The binder, an antibody Fv, covers a largely helical surface of a DUF2188 domain-containing protein from Bradyrhizobium sediminis, together with a neighboring strand and loops.

Target sequence: MSIRRDTWYVAFRHPNGLPEAYARASRTFATELEAKQFAAERLVDGCDDVTAGTLNPHQPKRIIGSSQLPRWLGIDK

Starting Fv: VH: QVQLVQSGAEVKKPGSSVKVSCKAFGGTLGISPISWVRQAPGQGLEWMGRIFFFLGAANYAQKFQGRVTLIADKSTNTAYMELSSLRSEDTAVYYCAGHIIDRSGKVIAIWGQGTMVTVSS VL: DIQMTQSPSSLSASVGDRVTITCRASQGIDNELAWYQQKPEKAPKSLIYAASRLQSGVPSRFSGSGSGTDFTLTISSLQPEDFATYYCQQRYSGPLTFGGGTKVEIK

Here is the predicted structure of the unmutated complex.
């Protein structure tokens, strides 16, 4: 048995065209790298309003808004 | 036109390794990963893993963990898949697949043409 | 690992028929399902992503629906060029597993 230790989240909105697409969805991850991979896949799939950030007890606290995702992913300089 | 172009067919002996290349033309990969999928003769598609060029990260199916290595070369827009300790069961067509962002910014889903790898004595 | 069960494994149909192929995930995958078409001796072609969104250039007779665990690919009026094998793939959680395929044959 293991205790979940997720300290990162990615929140997003499913692409239009799915009636059961709840307006926002989210998933959590143990590492920043896992969160980055998931966020990148959501962008490729055309998801809207992709954001990320930290969960307790991760320090420092971080919130990455949609406009800042490219910089966080390392594709915008 | 956007393309993923793979290296040519290989004939290999058991116990050896193979390295298949997959080069993107007509655009950039951006944040998109390259996935590797194989198909044994007469069989379905089997996902092997994927690699994110700008993140430097790869994920592997557990079946291939320890035998497959995915490599990204950002400078040449080329992904590589290396499979070691080859067995006859590894005889398959190996595909790369991903998304290319063309010059107009359009995201295009695309597969490489496939690379036949035959493992025989 | 998320298992993808595709049915039927094969079917025979005539030009003009409505064809329905189903795919069921062993756990919820939201809408993270893709559909692919493969003709003999050819690379797969991407048809649908996010369960219901058509890839560019895919004819509108193809449609996808479903969410959670149950998904459907529909071809509203089968054409001669649609005789192929179709695969679903979940893209929710690694490994990104495929269904077993559905071969659509001429009756």
């Amino acid at each position: 048995m293991s205790i979940r230790r997720d300290t990162w989240y990615v929140a997003f909105r499913h692409p239009n065209g799915l009636p059961e697409a709840y307006a926002r969805a989210s998933r959590t991850f143990a590492t920043e790298l896992e969160a980055k991979q998931f966020a990148a896949e959501r962008l490729v799939d055309g998801c809207d309003d992709v954001t990320a950030g930290t969960l307790n007890p991760h320090q420092p606290k971080r919130i990455i808004g949609s406009s800042q995702l490219p910089r966080w992913l390392g594709i915008d300089k | 036109q956007v393309q993923l172009v793979q290296s040519g067919a290989e004939v290999k002996k058991p116990g050896s390794s193979v390295k298949v290349s997959c080069k993107a033309f007509g655009g950039t990969l951006g944040i998109s990963p390259i996935s590797w999928v194989r198909q044994a003769p007469g069989q379905g598609l089997e996902w092997m893993g994927r690699i994110f060029f700008f993140l430097g990260a790869a994920n592997y199916a557990q079946k291939f963990q320890g035998r497959v290595t995915l490599i990204a070369d950002k400078s040449t827009n080329t992904a590589y898949m290396e499979l070691s300790s080859l067995r006859s069961e590894d005889t398959a067509v190996y595909y790369c697949a991903g998304h290319i962002i063309d010059r107009s910014g359009k995201v295009i889903a695309i597969w490489g043409q496939g690379t036949m790898v035959t493992v025989s004595s | 690992d998320i298992q993808m069960t595709q049915s039927p494994s094969s079917l025979s149909a005539s030009v003009g028929d409505r064809v329905t192929i189903t795919c069921r995930a062993s756990q919820g995958i939201d809408n993270e399902l893709a559909w692919y078409q493969q003709k003999p001796e050819k690379a797969p072609k991407s048809l649908i992503y996010a369960a219901s969104r058509l890839q560019s250039g895919v004819p509108s007779r193809f449609s996808g629906s479903g969410s959670g665990t149950d998904f459907t690919l529909t071809i509203s009026s089968l054409q001669p060029e649609d005789f192929a094998t179709y695969y679903c793939q979940q893209r929710y959680s690694g490994p990104l597993t495929f269904g077993g395929g559905t071969k659509v044959e001429i009756k």

All structures and outcomes here are computational predictions, not assay measurements. Numbering is sequential along each chain. H: and L: mark the heavy and light chains, and unprefixed residues belong to the target.

Initially, CDR-H1 and CDR-H2 lie along the helix from Leu33 to Val44 and reach Ile75. H:Arg50 and L:Arg91 form salt bridges with Glu41, and the light chain also meets His14, Pro15, Arg27, Arg42 and Asp45. Each variant is compared with its parent, the best design up to that point.

H:N59H/L:S52Y comes out behind in the prediction. In CDR-H2, H:His59 keeps the asparagine's hydrogen bond to Gln37 and adds packing against it. In CDR-L2, L:Tyr52 bonds to the Pro15 backbone, where serine had no steady contact. These added contacts do not explain the setback.

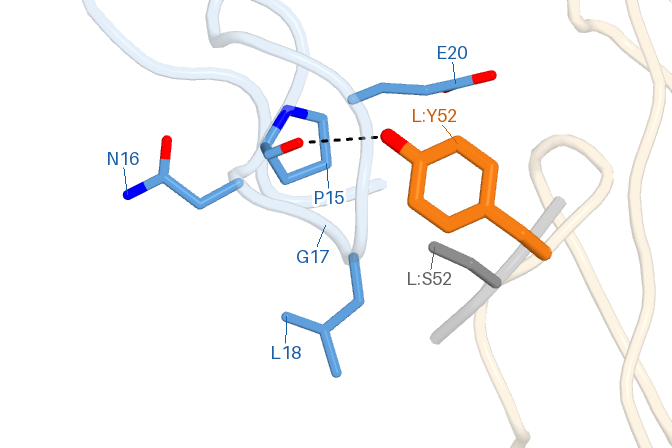
L:S52Y near Pro15 and Asn16, with the old side chain gray, the new one orange and target residues blue. The close-ups each come from a single predicted structure, whose polar contacts are dashed; the text counts only contacts that most of the models share.

H:A57S/H:I101R is predicted to be advantageous and becomes the parent. H:Ser57 retains alanine's packing on Leu33, and its hydroxyl adds a hydrogen bond to Gln37, a plausible benefit for little extra bulk. Position 101 in CDR-H3 has no steady target contact with either side chain, but the pairing leaves the credit unassigned.

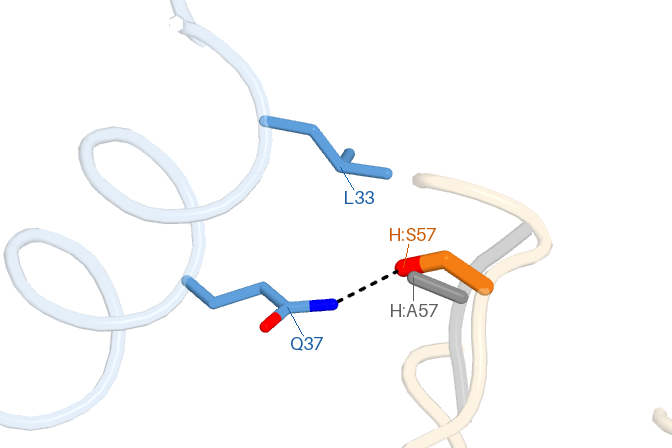
H:A57S beside Leu33 and Gln37.

H:F52W/H:S57N is predicted to be severely damaging. H:Phe52 in CDR-H2 rests on Gln37, Ala40 and Glu41, whereas tryptophan contacts only Gln37. H:Asn57 still touches Leu33, but the hydrogen bonds to Gln37 from both position 57 and H:Asn59 disappear. The larger side chains may keep the loop from seating closely on the helix.

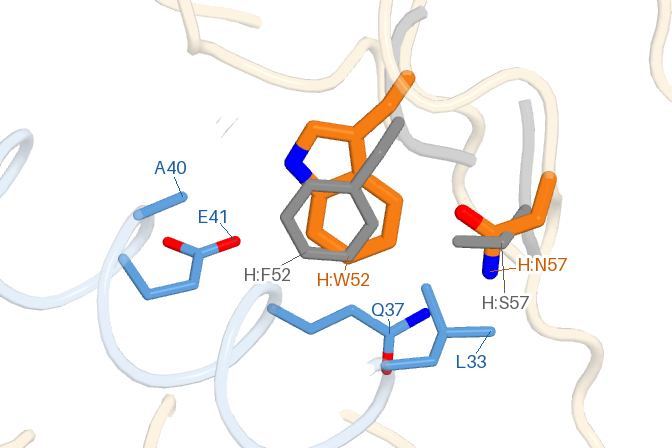
H:F52W/H:S57N with Leu33, Gln37, Ala40 and Glu41.

H:F52H/H:H99Y also falls far behind in the prediction. H:His52 stays on Gln37 and hydrogen-bonds to Glu41, but gives up the phenyl ring's packing on Ala40 and Glu41. The L:Arg91 salt bridge to Glu41 is lost too, while H:Tyr99 in CDR-H3 preserves contact with Val44. The new hydrogen bond seems a poor exchange for packing and a charge pair.

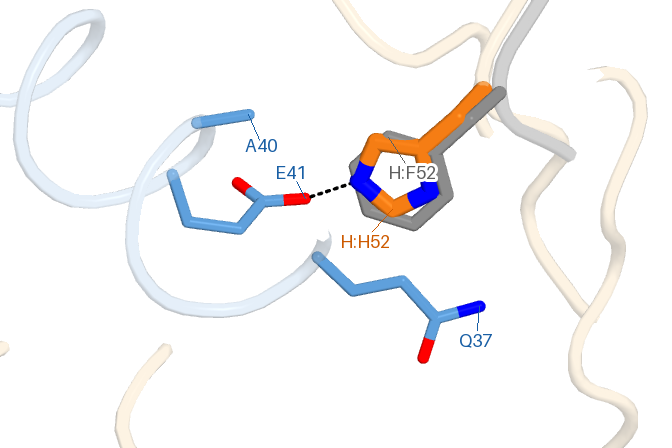
H:F52H with Gln37, Ala40 and Glu41.

H:I31T/L:Y92L is predicted to be tolerated, with about the same result as the parent, which is retained. In CDR-H1, H:Ile31 covers the nonpolar patch of Ala40, Leu43, Val44 and Ile75; the smaller, more polar threonine reaches only Ile75. In CDR-L3, L:Leu92 trades tyrosine's packing and backbone hydrogen bond with Arg27 for packing on Phe38. Gains elsewhere may compensate, including an L:Asp30 salt bridge to Arg27 and a backbone hydrogen bond between L:Arg91 and Arg42.

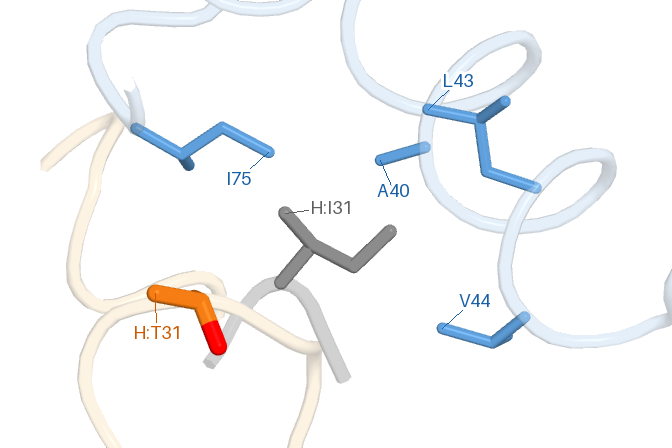
H:I31T with Ala40, Leu43, Val44 and Ile75.

L:E32K/L:Y49N is expected to hurt badly. In the parent, L:Glu32 in CDR-L1 pairs with Arg42 despite lying near Asp45, and the framework residue L:Tyr49 packs against Asp45. The variant cannot be placed reliably on the target, so its contacts are unknown. Repulsion between lysine and Arg42, or loss of the aromatic surface, could be responsible.

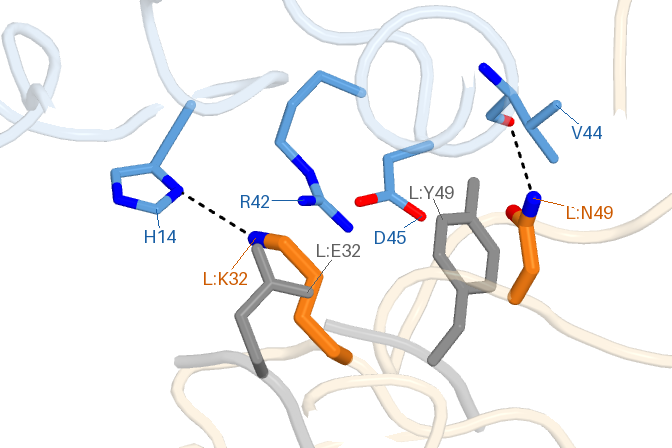
L:E32K/L:Y49N with His14, Arg42, Val44 and Asp45.

With H:R50Y/L:D30L, the design comes out far behind in the prediction. The neutral H:Tyr50 in CDR-H2 packs on Gln37 in place of arginine's salt bridge to Glu41, while position 30 in CDR-L1 only grazes the target before and after. The binder shifts: H:Phe52 gains Leu33 and Lys36, and H:Ile31 leaves Ala40, Leu43 and Ile75. The salt bridge may therefore help position the heavy chain on the helix.

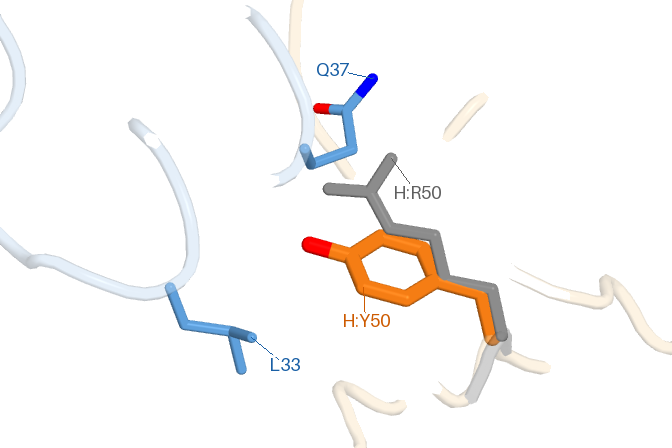
H:R50Y near Leu33 and Gln37, with the parent superimposed on the new pose.

H:F52Q/H:F54Y is predicted to be strongly damaging. It replaces the ring lying on Gln37, Ala40 and Glu41 with a flexible amide, and adds a hydroxyl to the CDR-H2 ring that contacts Leu73 and Ile75. No dependable binding arrangement emerges. Both substitutions bring polarity to packed surfaces, a possible cause that cannot be pinned on either alone.

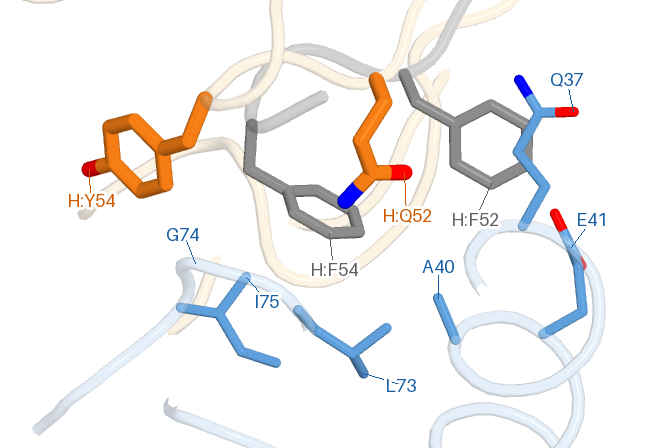
H:F52Q/H:F54Y with Gln37, Ala40, Glu41, Leu73 and Ile75.

H:F52R/L:N31S is likewise expected to hurt greatly. The parent's H:Phe52 packs on the helix, and L:Asn31 in CDR-L1 both packs against and hydrogen-bonds to His14. The variant's placement is too uncertain to assign contacts. Arginine could in principle pair with Glu41, but it may be unable to replace a flat nonpolar ring, and serine may be too short for His14.

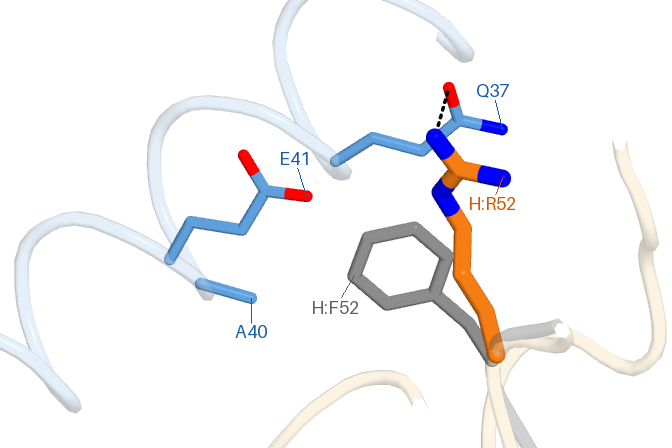
H:F52R with Gln37, Ala40 and Glu41.

The prediction puts H:I31L/H:N59H far behind the parent. H:Leu31 keeps Ala40, Leu43 and Ile75, and the adjacent H:Ser32 takes over contact with Val44. H:His59 makes no steady contact, forfeiting the hydrogen bond to Gln37. Both variants with this histidine fare poorly whether or not that bond survives, so asparagine may fit better for reasons beyond the bond itself.

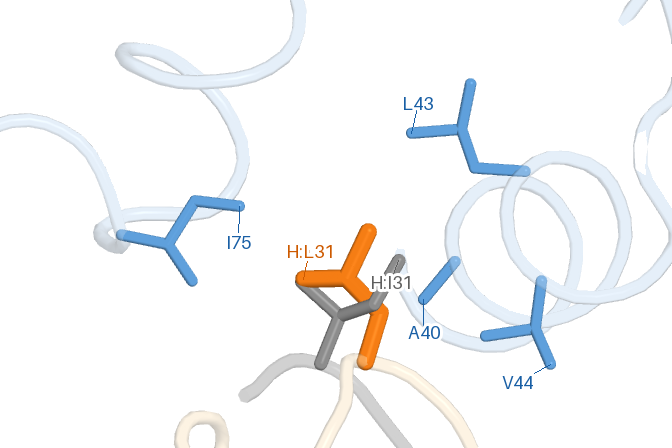
H:I31L with Ala40, Leu43, Val44 and Ile75.

H:S57A/H:H99N is predicted to be tolerated, leaving the result essentially unchanged and the parent in place. H:Ala57 keeps Leu33 but loses the hydrogen bond to Gln37, and H:Asn99 packs on Val44 as histidine did. Unless the asparagine offsets a loss, the serine's hydrogen bond is worth less than its first appearance suggested.

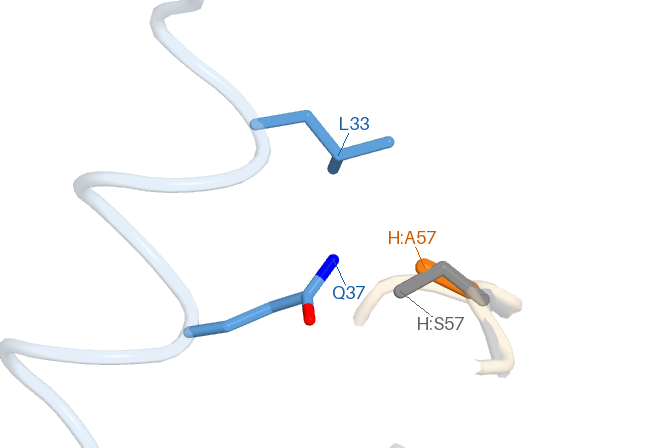
H:S57A beside Leu33 and Gln37.

H:I31L/L:G94V comes out ahead in the prediction and is carried forward. H:Leu31 contacts Leu43 and Ile75 but no longer Ala40 or Val44, and H:Phe52 also loses Ala40. Position 94 in CDR-L3 makes no steady contact as glycine or valine. The contacts do not account for the gain, although valine might stiffen the loop. The result also points toward H:His59 as the liability in the earlier H:Leu31 variant.

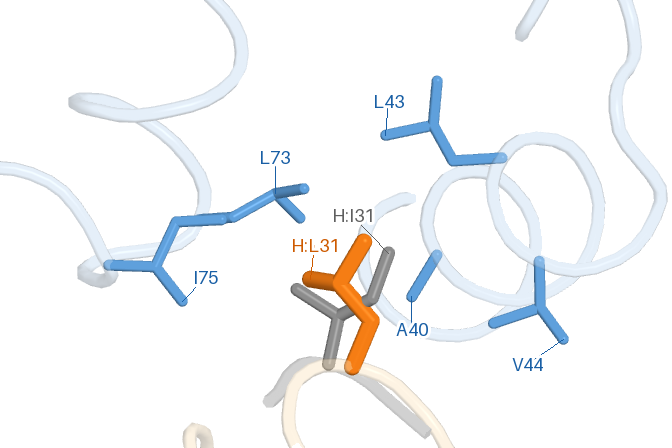
H:I31L with Ala40, Leu43, Val44, Leu73 and Ile75.

H:S57V/L:E32D is expected to hurt. H:Val57 packs on Leu33 and Gln37 but cannot supply serine's hydrogen bond. L:Asp32, like glutamate, pairs with Arg42 and remains near Asp45. Elsewhere, H:Leu31 gains Leu73, while H:Phe54 loses Ala40 and H:Leu55 loses Leu33. The branched valine may displace CDR-H2, though the shorter acid could also contribute.

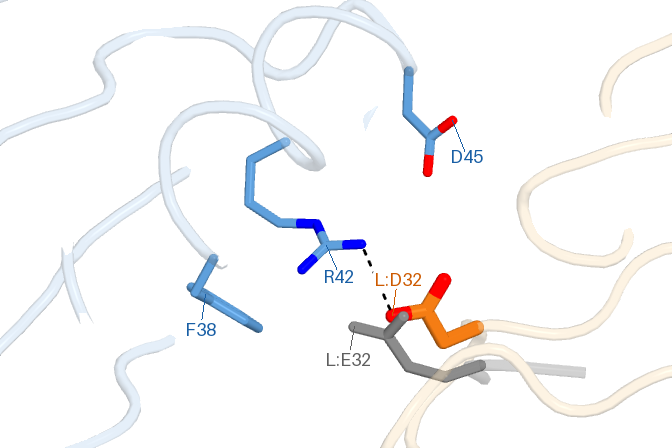
L:E32D with Phe38, Arg42 and Asp45.

For H:F52E/H:L55R, the predicted damage is large. In the parent, H:Phe52 lies on Gln37 and Glu41, and H:Leu55 on Leu33, Lys36 and Gln37. The variant yields no trustworthy model of the complex. The substitutions would replace nonpolar packing with like charges, glutamate near Glu41 and arginine near Lys36, which probably disfavors the original arrangement.

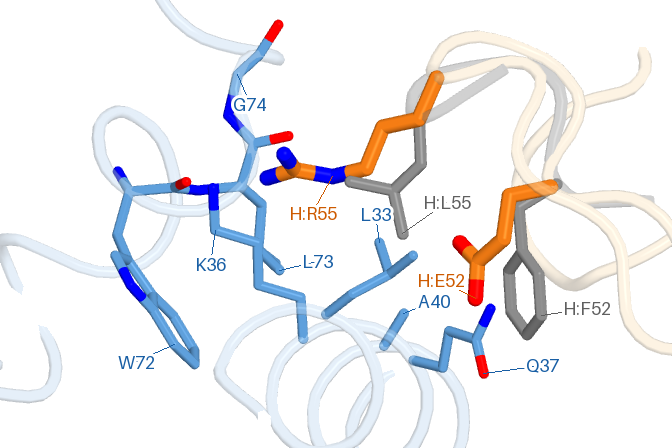
H:F52E/H:L55R near Leu33, Lys36, Gln37 and Ala40, with the variant superimposed on the parent's pose.

H:H99K/L:N31D is expected to help and becomes the parent. H:Lys99 keeps the packing on Val44 and adds a salt bridge to Asp45, a good match between a long, positively tipped side chain and adjacent nonpolar and acidic residues. L:Asp31 hydrogen-bonds to His14, which asparagine only brushed in the preceding parent. L:Glu32 gains a salt bridge to Arg27, and heavy-chain packing rearranges, with H:Leu31 gaining Leu73 and H:Ser32 gaining Val44 as H:Phe54 and H:Leu55 shed some contacts. Either substitution could underlie the benefit.

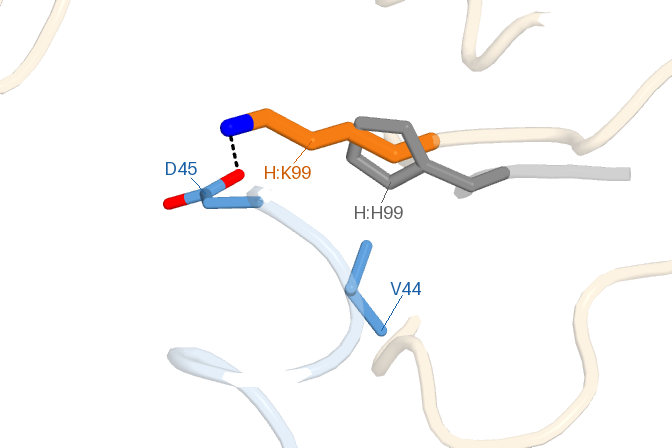
H:H99K beside Val44 and Asp45.

H:R50V/H:F52W comes out behind in the prediction. H:Trp52 preserves packing on Gln37 and Glu41, but H:Val50 has no steady contact, so arginine's salt bridge to Glu41 is lost. H:Leu31 also leaves Leu73, and H:Ser32 leaves Val44. As with H:R50Y, removing the charge accompanies poorer contact by CDR-H1, although the tryptophan may share responsibility.

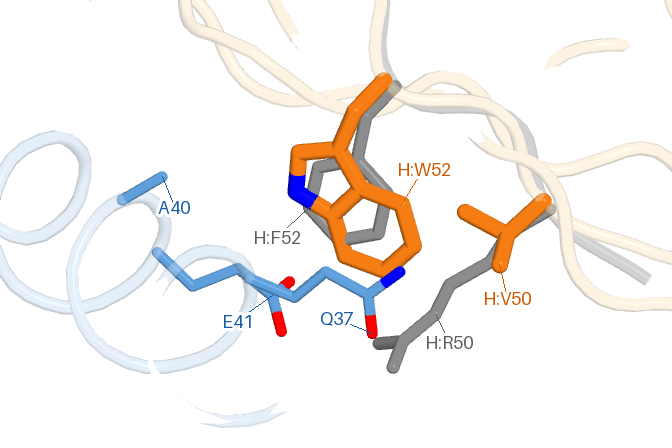
H:R50V/H:F52W with Gln37, Ala40 and Glu41.

The best design overall carries H:I31L/H:A57S/H:H99K/H:I101R/L:N31D/L:G94V. It comes out far ahead of the starting Fv in the prediction, and its interface is modelled with confidence.

Final Fv: VH: QVQLVQSGAEVKKPGSSVKVSCKAFGGTLGLSPISWVRQAPGQGLEWMGRIFFFLGSANYAQKFQGRVTLIADKSTNTAYMELSSLRSEDTAVYYCAGKIRDRSGKVIAIWGQGTMVTVSS VL: DIQMTQSPSSLSASVGDRVTITCRASQGIDDELAWYQQKPEKAPKSLIYAASRLQSGVPSRFSGSGSGTDFTLTISSLQPEDFATYYCQQRYSVPLTFGGGTKVEIK

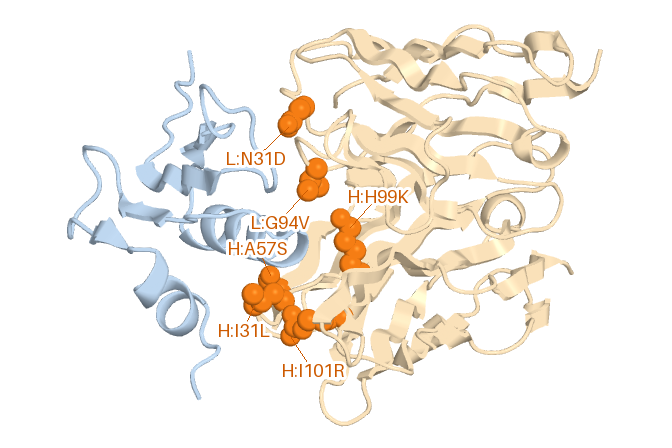
The final complex, with the target pale blue, the binder pale orange and side chains that differ from the start as orange spheres.

The predictions favor a binder that combines nonpolar packing along the target's helix with complementary charges, though every substitution was tested in a pair and individual roles remain inferences. H:Phe52 appears central, since every variant replacing it falls behind, whether the replacement is larger, polar or charged. Glu41 favors the positive charges of H:Arg50 and L:Arg91, and H:Lys99 suits Val44 and Asp45. An aliphatic residue such as H:Leu31 fits the patch around Leu43 and Ile75, flanked by the nonpolar H:Phe54 and H:Leu55. Near Gln37, the favored residues are asparagine at H:59 and a small serine or alanine at H:57. On the light chain, L:Asp31 serves His14, L:Glu32 suits the region of Arg27 and Arg42, and L:Tyr49 lies against Asp45. The predictions argue against histidine at H:59, added bulk at H:57, loss of the charge at H:50, and like charges facing Lys36, Glu41 or Arg42.